Nanobody substitutions against a DUF6916 domain-containing protein

The target is a DUF6916 domain-containing protein from Chloroflexota.

Target sequence: MLDSLTSADFVPRLQEAFWLSYEPSAPAVEVELIEVTDLGDPPPAGYPIRRRPFSLVFRAPRTCHLPQRIYTLENHTLGQLDLFLVPIGPDSRGMCYEAVFT

Starting nanobody, numbered sequentially along the chain: QVQLQESGGGLVQAGGSLRLSCAKSGRGVRILTMGWFRQAPGKEREFVAAIQRNYGTTNYADSVKGRFTILRDKGMNTAYLQMNSLEPEDTAVYYCAADAFDLERRKVEFFWGQGTQVTVSS

Structure prediction before any mutation:
């Protein structure tokens, strides 16, 4: 599932909301997909997954301070995804997090 | 410059065990996956095992499941391949491989070690 997705699956989701869950008792946090970026060529032949690596950047509210770990994100089209997010610092409109797919 | 250095290869009798190590050197990259491929004489290089840093997922070729275990340290600077119940068909040069995110160039790059010989005698 996660290893079958490519950057092409995410490009149409640019500017769409994703709902991030980090605690069972907390309301989900709305984040926005703001970047989809290819990160180079596919791996050499024989690798179990042969997709081009890419990254996603999500913007959360500026008050959001999430440690890097796996979070569940839900999108109406893509359903639920478990993504490892790394905080990359704020931009002018919020706090940003990156997921890298290999 | 990032380099992968294998160690632990050698000669072992069938049924024996060996543990391979792969140490990463160099700065400026984040290792995302480390793993092992092997190439026997006259054959194509084949995947053996890999472990992902962030998701913890392991993958094994069918031919080694149950006999080989891939392990890593917490920092993903070293990966290990524990090879048990070795068979003569496991004889090959074993190559460490990694994919890594180059933080400055913002690219994922793929790296190979120089290889270490494993020979399993009957």

Every statement about binding rests on a prediction, with structures and outcomes alike computed rather than measured.

The first mutant has asparagine in place of Leu32, in the binder's CDR1. Against the starting design, which serves as the reference, it likely loses on binding by a wide margin. Leu32 rests against target Thr102, whereas the mutant cannot be placed on the target with confidence. A polar amide may be a poor substitute for that nonpolar contact.

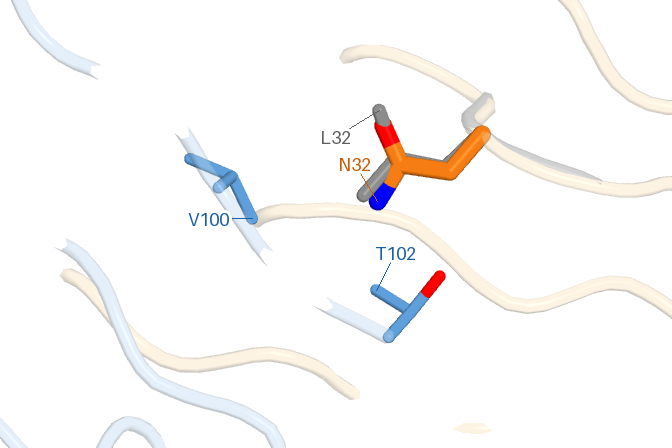
Asparagine (orange) in place of Leu32 (gray), laid onto the reference pose, with target Val100 and Thr102 (blue). These views use one predicted model apiece and draw its polar contacts as dashes; the description keeps to bonds found in a majority of the models.

Next comes aspartate in place of Thr33, also in CDR1. Here the substitution sharply lowers predicted binding. Thr33 only grazes target Thr102, and the mutant has no reliable bound model, so the contacts do not explain why the cost is so high in this background.

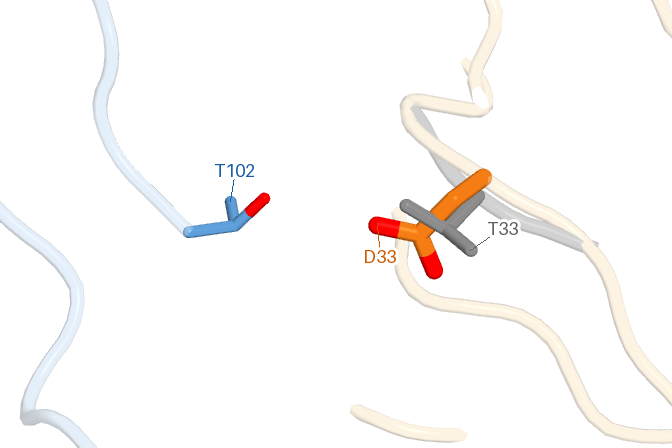
Aspartate in place of Thr33, laid onto the reference pose, with target Thr102.

With phenylalanine in place of Leu32, the nanobody is predicted to bind far worse. The ring is nonpolar, like the leucine that sits on target Thr102, yet no dependable complex emerges. Together with the asparagine result, this suggests that the site is sensitive to shape as well as polarity.

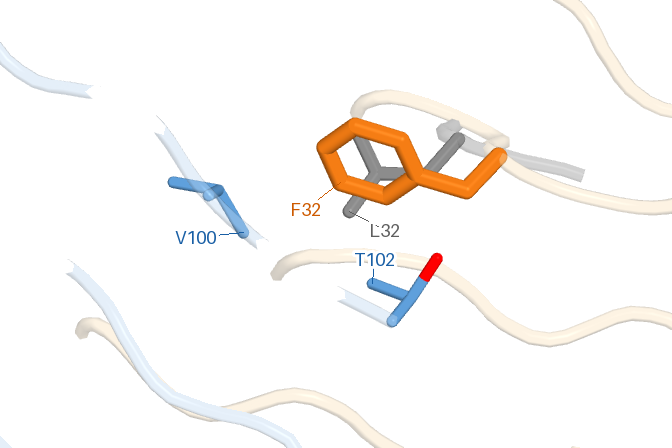
Phenylalanine in place of Leu32, with target Val100 and Thr102.

Another mutant combines tryptophan in place of Leu32 with three CDR3 substitutions: proline for Ala98, phenylalanine for Asp99 and glutamine for Lys107. Its modelled grip loosens greatly, and its position is uncertain. In the reference, these CDR3 residues only brush the target, Ala98 at Tyr47, Asp99 at Tyr47 and Thr102, and Lys107 at Leu39 and Gly40. A still larger ring at position 32 could crowd target Thr102, and proline could distort the base of CDR3, but neither effect is isolated.

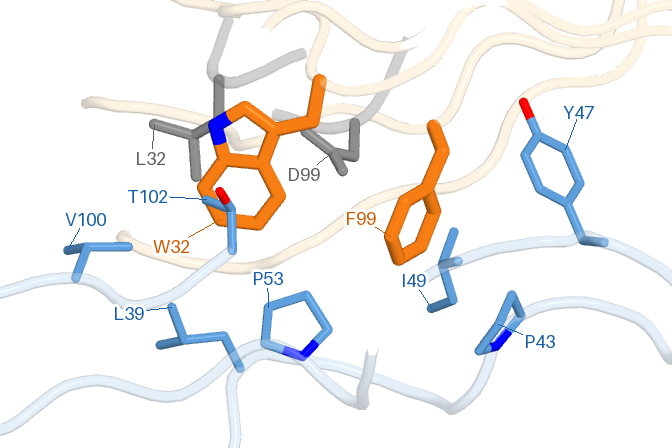
Phenylalanine in place of Asp99 and tryptophan in place of Leu32, with target residues including Tyr47, Val100 and Thr102.

Engineered into the reference together, alanine in place of Asn54, leucine in place of Ala97, threonine in place of Val108 and lysine in place of Phe110 are predicted to loosen binding severely. In the reference, Asn54 of CDR2 meets target Phe84, and Ala97 skims target Tyr47. Val108 pairs its backbone with target Leu39 while nestling among target Leu39, Pro53 and Thr102, and Phe110 covers target Pro42, Pro43, Pro44 and Tyr47. The mutant finds no convincing arrangement, plausibly because it offers a hydroxyl and a charge to largely nonpolar surfaces.

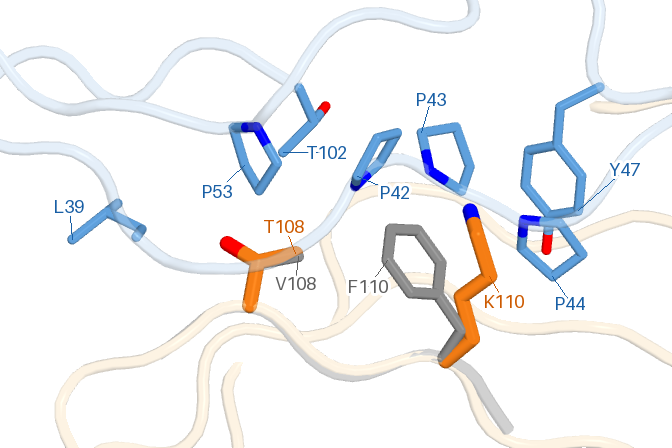
Lysine in place of Phe110 and threonine in place of Val108, laid onto the reference pose, with target residues including Leu39, Pro44 and Tyr47.

The next mutant has leucine in place of Phe101, in CDR3. Against the reference, it likely wins on binding. The phenylalanine presses on target Leu39 and Val100, while leucine touches both only lightly, so added contact does not account for the gain. A smaller nonpolar side chain may let the surrounding loop settle more comfortably. This mutant becomes the reference.

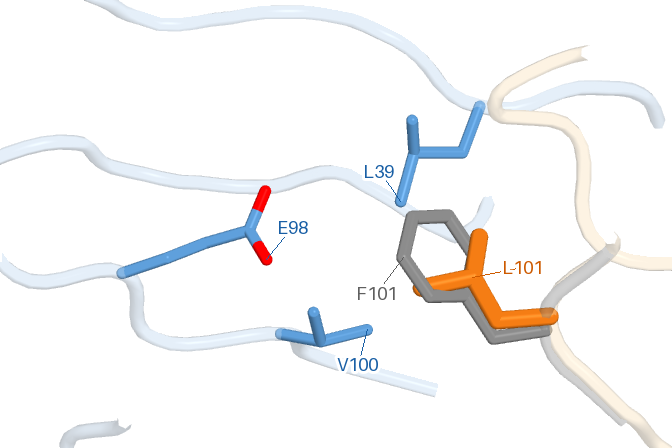
Leucine in place of binder Phe101, with target Leu39, Glu98 and Val100.

Isoleucine in place of Thr33 is then combined with phenylalanine for Asn54, isoleucine for Tyr55 and alanine for Lys107. Here the substitutions greatly lower predicted binding and leave no trustworthy complex. Thr33 and Lys107 make only marginal contacts, but Tyr55 in CDR2 lies against target Leu2, Ile70, Leu83 and Phe84 and hydrogen bonds to the backbone of Phe84, a residue that Asn54 also touches. Disturbing this patch is a reasonable suspect, though the four changes cannot be separated.

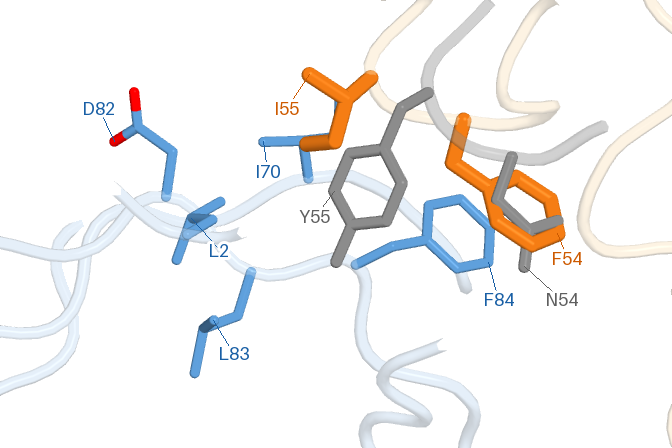
Isoleucine in place of Tyr55 and phenylalanine in place of Asn54, with target residues including Ile70, Leu83 and Phe84.

With aspartate in place of Lys107, the nanobody is expected to bind worse. Lysine grazes target Leu39 and Gly40, and aspartate grazes only Leu39, a difference that explains little. The charge reversal may matter more, since the target site includes the acidic Asp38 and Glu98.

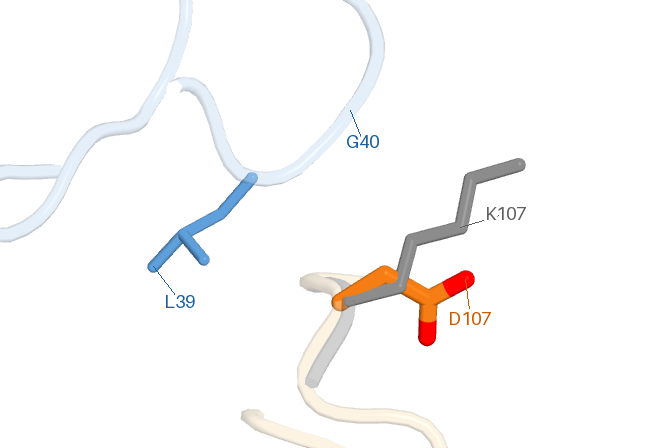
Aspartate in place of Lys107, with target Leu39 and Gly40.

A CDR3 mutant carries tryptophan in place of both Ala98 and Phe110, phenylalanine in place of Arg106 and serine in place of Lys107. Its predicted grip is far looser, with no well-defined binding position. It gives up the salt bridge from Arg106 to target Glu98, and adds bulk where Phe110 meets target Pro42 to Pro44 and where Ala98 approaches target Tyr47. Lost charge pairing, crowding or both could be responsible.

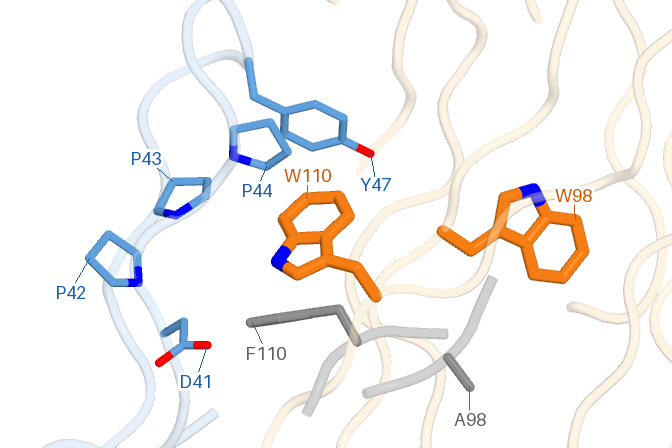
Tryptophan in place of Phe110 and Ala98, with target Asp41, Pro42 to Pro44 and Tyr47.

Introduced into the reference alone, glutamate in place of Tyr55 greatly loosens modelled binding. Glutamate still reaches target Ile70, but loses target Leu2, Leu83 and Phe84 along with the backbone hydrogen bond. A contact gained between binder Phe110 and target Tyr47 does not compensate. This hydrophobic patch appears to suit a broad ring much better than a carboxylate, which is costly to bury.

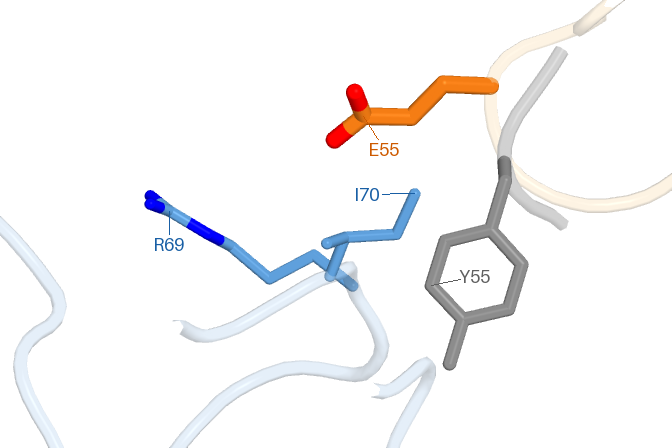
Glutamate in place of Tyr55, with the reference laid onto the mutant's pose beside target Arg69 and Ile70.

The next mutant has isoleucine in place of Arg30, in CDR1. Against the reference, it likely loses heavily on binding, and its placement is unresolved. Arg30 has only a glancing contact with target Val86, too little to explain the result. Its positive charge may help through attraction to target Glu98.

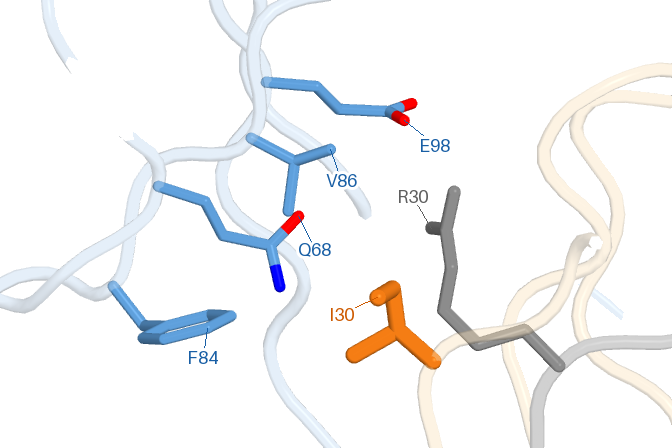
Isoleucine in place of Arg30, with target Gln68, Phe84, Val86 and Glu98.

Aspartate in place of Thr33 comes up again, now on the reference containing Leu101. Here it raises predicted binding. Where threonine only skims target Thr102, aspartate forms a hydrogen bond to it. Elsewhere, binder Arg30 gains a salt bridge with target Glu98, binder Leu32 reaches target Val100, and framework Phe47 meets target Tyr47. Binder Phe37 and Phe110 let go of target Gly46 and Pro42, respectively. CDR1 seems to seat more closely overall. The same substitution was very costly alongside binder Phe101, so its predicted effect depends on position 101. Asp33 is carried forward in the new reference.

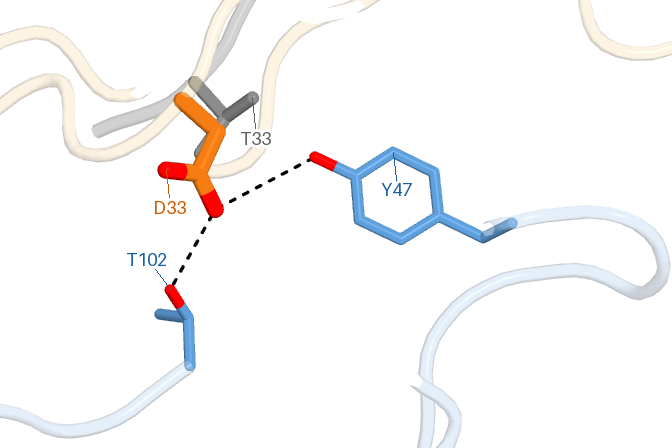
Aspartate in place of Thr33, with target Tyr47 and Thr102.

With phenylalanine in place of both Tyr55 and Leu101, and leucine in place of both Asp99 and Phe110, the nanobody is predicted to bind worse. Lacking the hydroxyl, Phe55 makes no hydrogen bond to target Phe84, and it keeps target Ile70 while trading Leu83 and Phe84 for Asp82. Binder Phe101 again presses on target Leu39 and Val100, Leu99 settles on target Pro43 and Tyr47, and Leu110 holds only target Pro44. Asp33 exchanges its hydrogen bond to target Thr102 for contact with target Tyr47, which binder Phe47 and Ala50 release. The lost hydrogen bonds may outweigh the added nonpolar contact.

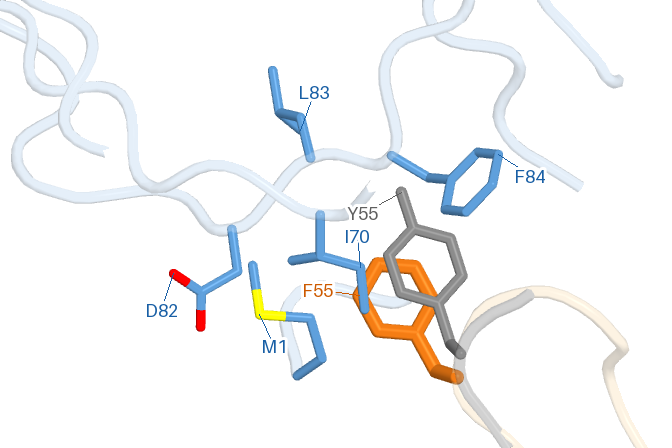
Phenylalanine in place of Tyr55, with target residues including Ile70, Asp82 and Phe84.

Another mutant has arginine in place of Leu32, threonine in place of Leu101 and isoleucine in place of both Asn59 and Arg106. Its computed grip loosens drastically, and no reliable complex is found. In the reference, Leu32 sits on target Val100 and Thr102, with Leu101 also near Val100, while Asn59 meets target Pro48 and Arg106 pairs with target Glu98. Adding polar groups around the valine while removing a salt bridge is probably a poor match, although no single substitution can be blamed.

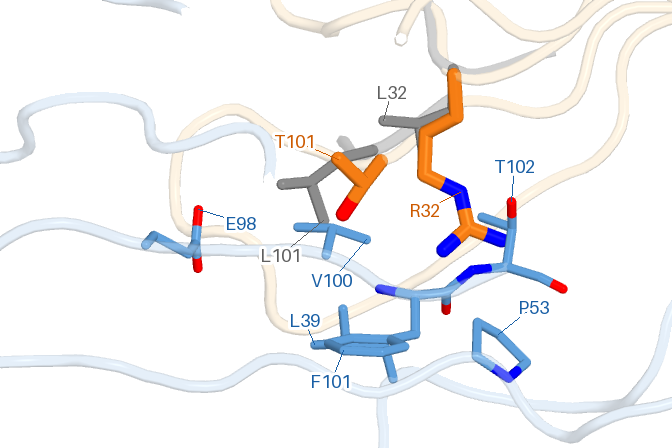
Arginine in place of Leu32 and threonine in place of Leu101, laid onto the reference pose, with target residues including Leu39, Val100 and Thr102.

Built into the reference, methionine in place of both Arg30 and Asn54, asparagine in place of Leu32 and phenylalanine in place of Tyr55 are expected to loosen binding greatly. The mutant's position is too uncertain to read contacts from. It lacks the charge that pairs with target Glu98, the leucine that covers target Val100 and Thr102, and the tyrosine hydroxyl beside target Phe84, and any of these losses could contribute.

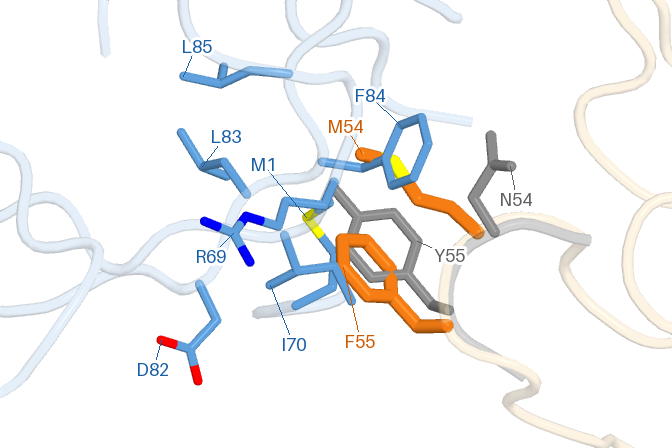
Phenylalanine in place of Tyr55 and methionine in place of Asn54, laid onto the reference pose, with target residues including Ile70, Leu83 and Phe84.

The next mutant has only isoleucine in place of Tyr55. Against the reference, it likely loses on binding by a large margin. Isoleucine touches target Leu2 but gives up target Ile70, Leu83 and Phe84, including the hydrogen bond. Binder Arg53 moves onto target Phe84, Asn54 bonds to the backbone of target Val100, and Phe37 regains target Gly46, while binder Phe47 and Ala50 leave target Tyr47. The interface appears to shift, suggesting that hydrophobicity alone cannot replace tyrosine's reach and hydroxyl.

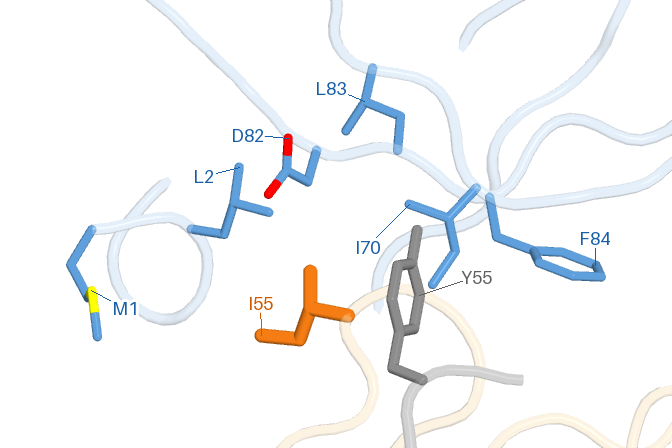
Isoleucine in place of Tyr55, with target residues including Leu2, Ile70 and Phe84.

Methionine in place of Arg53 is then combined with arginine in place of Lys107 and leucine in place of both Asp99 and Phe110. Here the substitutions raise predicted binding, and all four are kept. Leu99 lies against target Pro43 and Tyr47, where aspartate only grazed Tyr47 and Thr102, and Leu110 preserves the contacts with target Pro44 and Tyr47. Position 53 has no stable target contact before or after, and position 107 still just brushes target Leu39. Framework Phe37 and Met76 gain target Gly46 and Phe84, respectively, while binder Phe47 and Ala50 lose target Tyr47.

Better nonpolar coverage of the target's proline-rich loop is a plausible cause, though no substitution is isolated. Both leucines also appeared in the losing mutant with Phe55 and Phe101, which hints that one or both phenylalanines caused that loss.

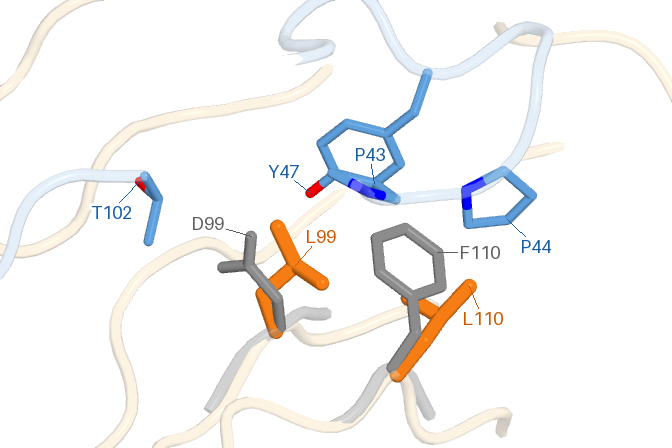
Leucine in place of Phe110 and Asp99, with target Pro43, Pro44, Tyr47 and Thr102.

This mutant is the best design overall and is predicted to bind far better than the start, with a confidently modelled interface. It differs from the start by Asp33, Met53, Leu99, Leu101, Arg107 and Leu110.

Final sequence: QVQLQESGGGLVQAGGSLRLSCAKSGRGVRILDMGWFRQAPGKEREFVAAIQMNYGTTNYADSVKGRFTILRDKGMNTAYLQMNSLEPEDTAVYYCAALALDLERRRVELFWGQGTQVTVSS

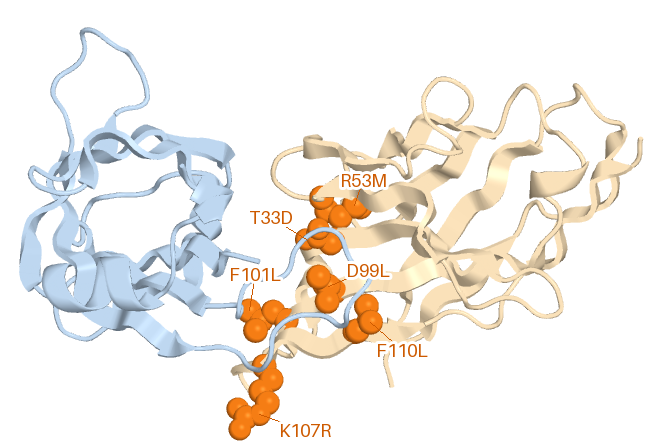
The whole final complex, with the target in pale blue, the binder in pale orange and the side chains that differ from the start as orange spheres.

The predictions favor a binder with tyrosine at position 55, where it covers target Ile70, Leu83 and Phe84 and bonds to the Phe84 backbone. Around target Leu39, Val100 and Thr102, they favor leucine over phenylalanine at positions 32 and 101, and aspartate at 33 once Leu101 is present. Arginines at 30 and 106 pair with target Glu98, and Val108 joins target Leu39 through both backbone and side chain. Nonpolar residues at 99 and 110, helped by framework Phe37 and Phe47, cover the target loop from Pro43 to Pro48. The evidence for positions 99, 106, 108 and 110 is less direct, since they change only in combination.

The predictions disfavor replacing Tyr55, putting polar or aromatic residues at 32, exchanging Arg30 for a nonpolar residue and placing a negative charge at 107. They also show that a substitution's value can depend on the rest of the binder, so one that loses can be worth revisiting after the interface changes.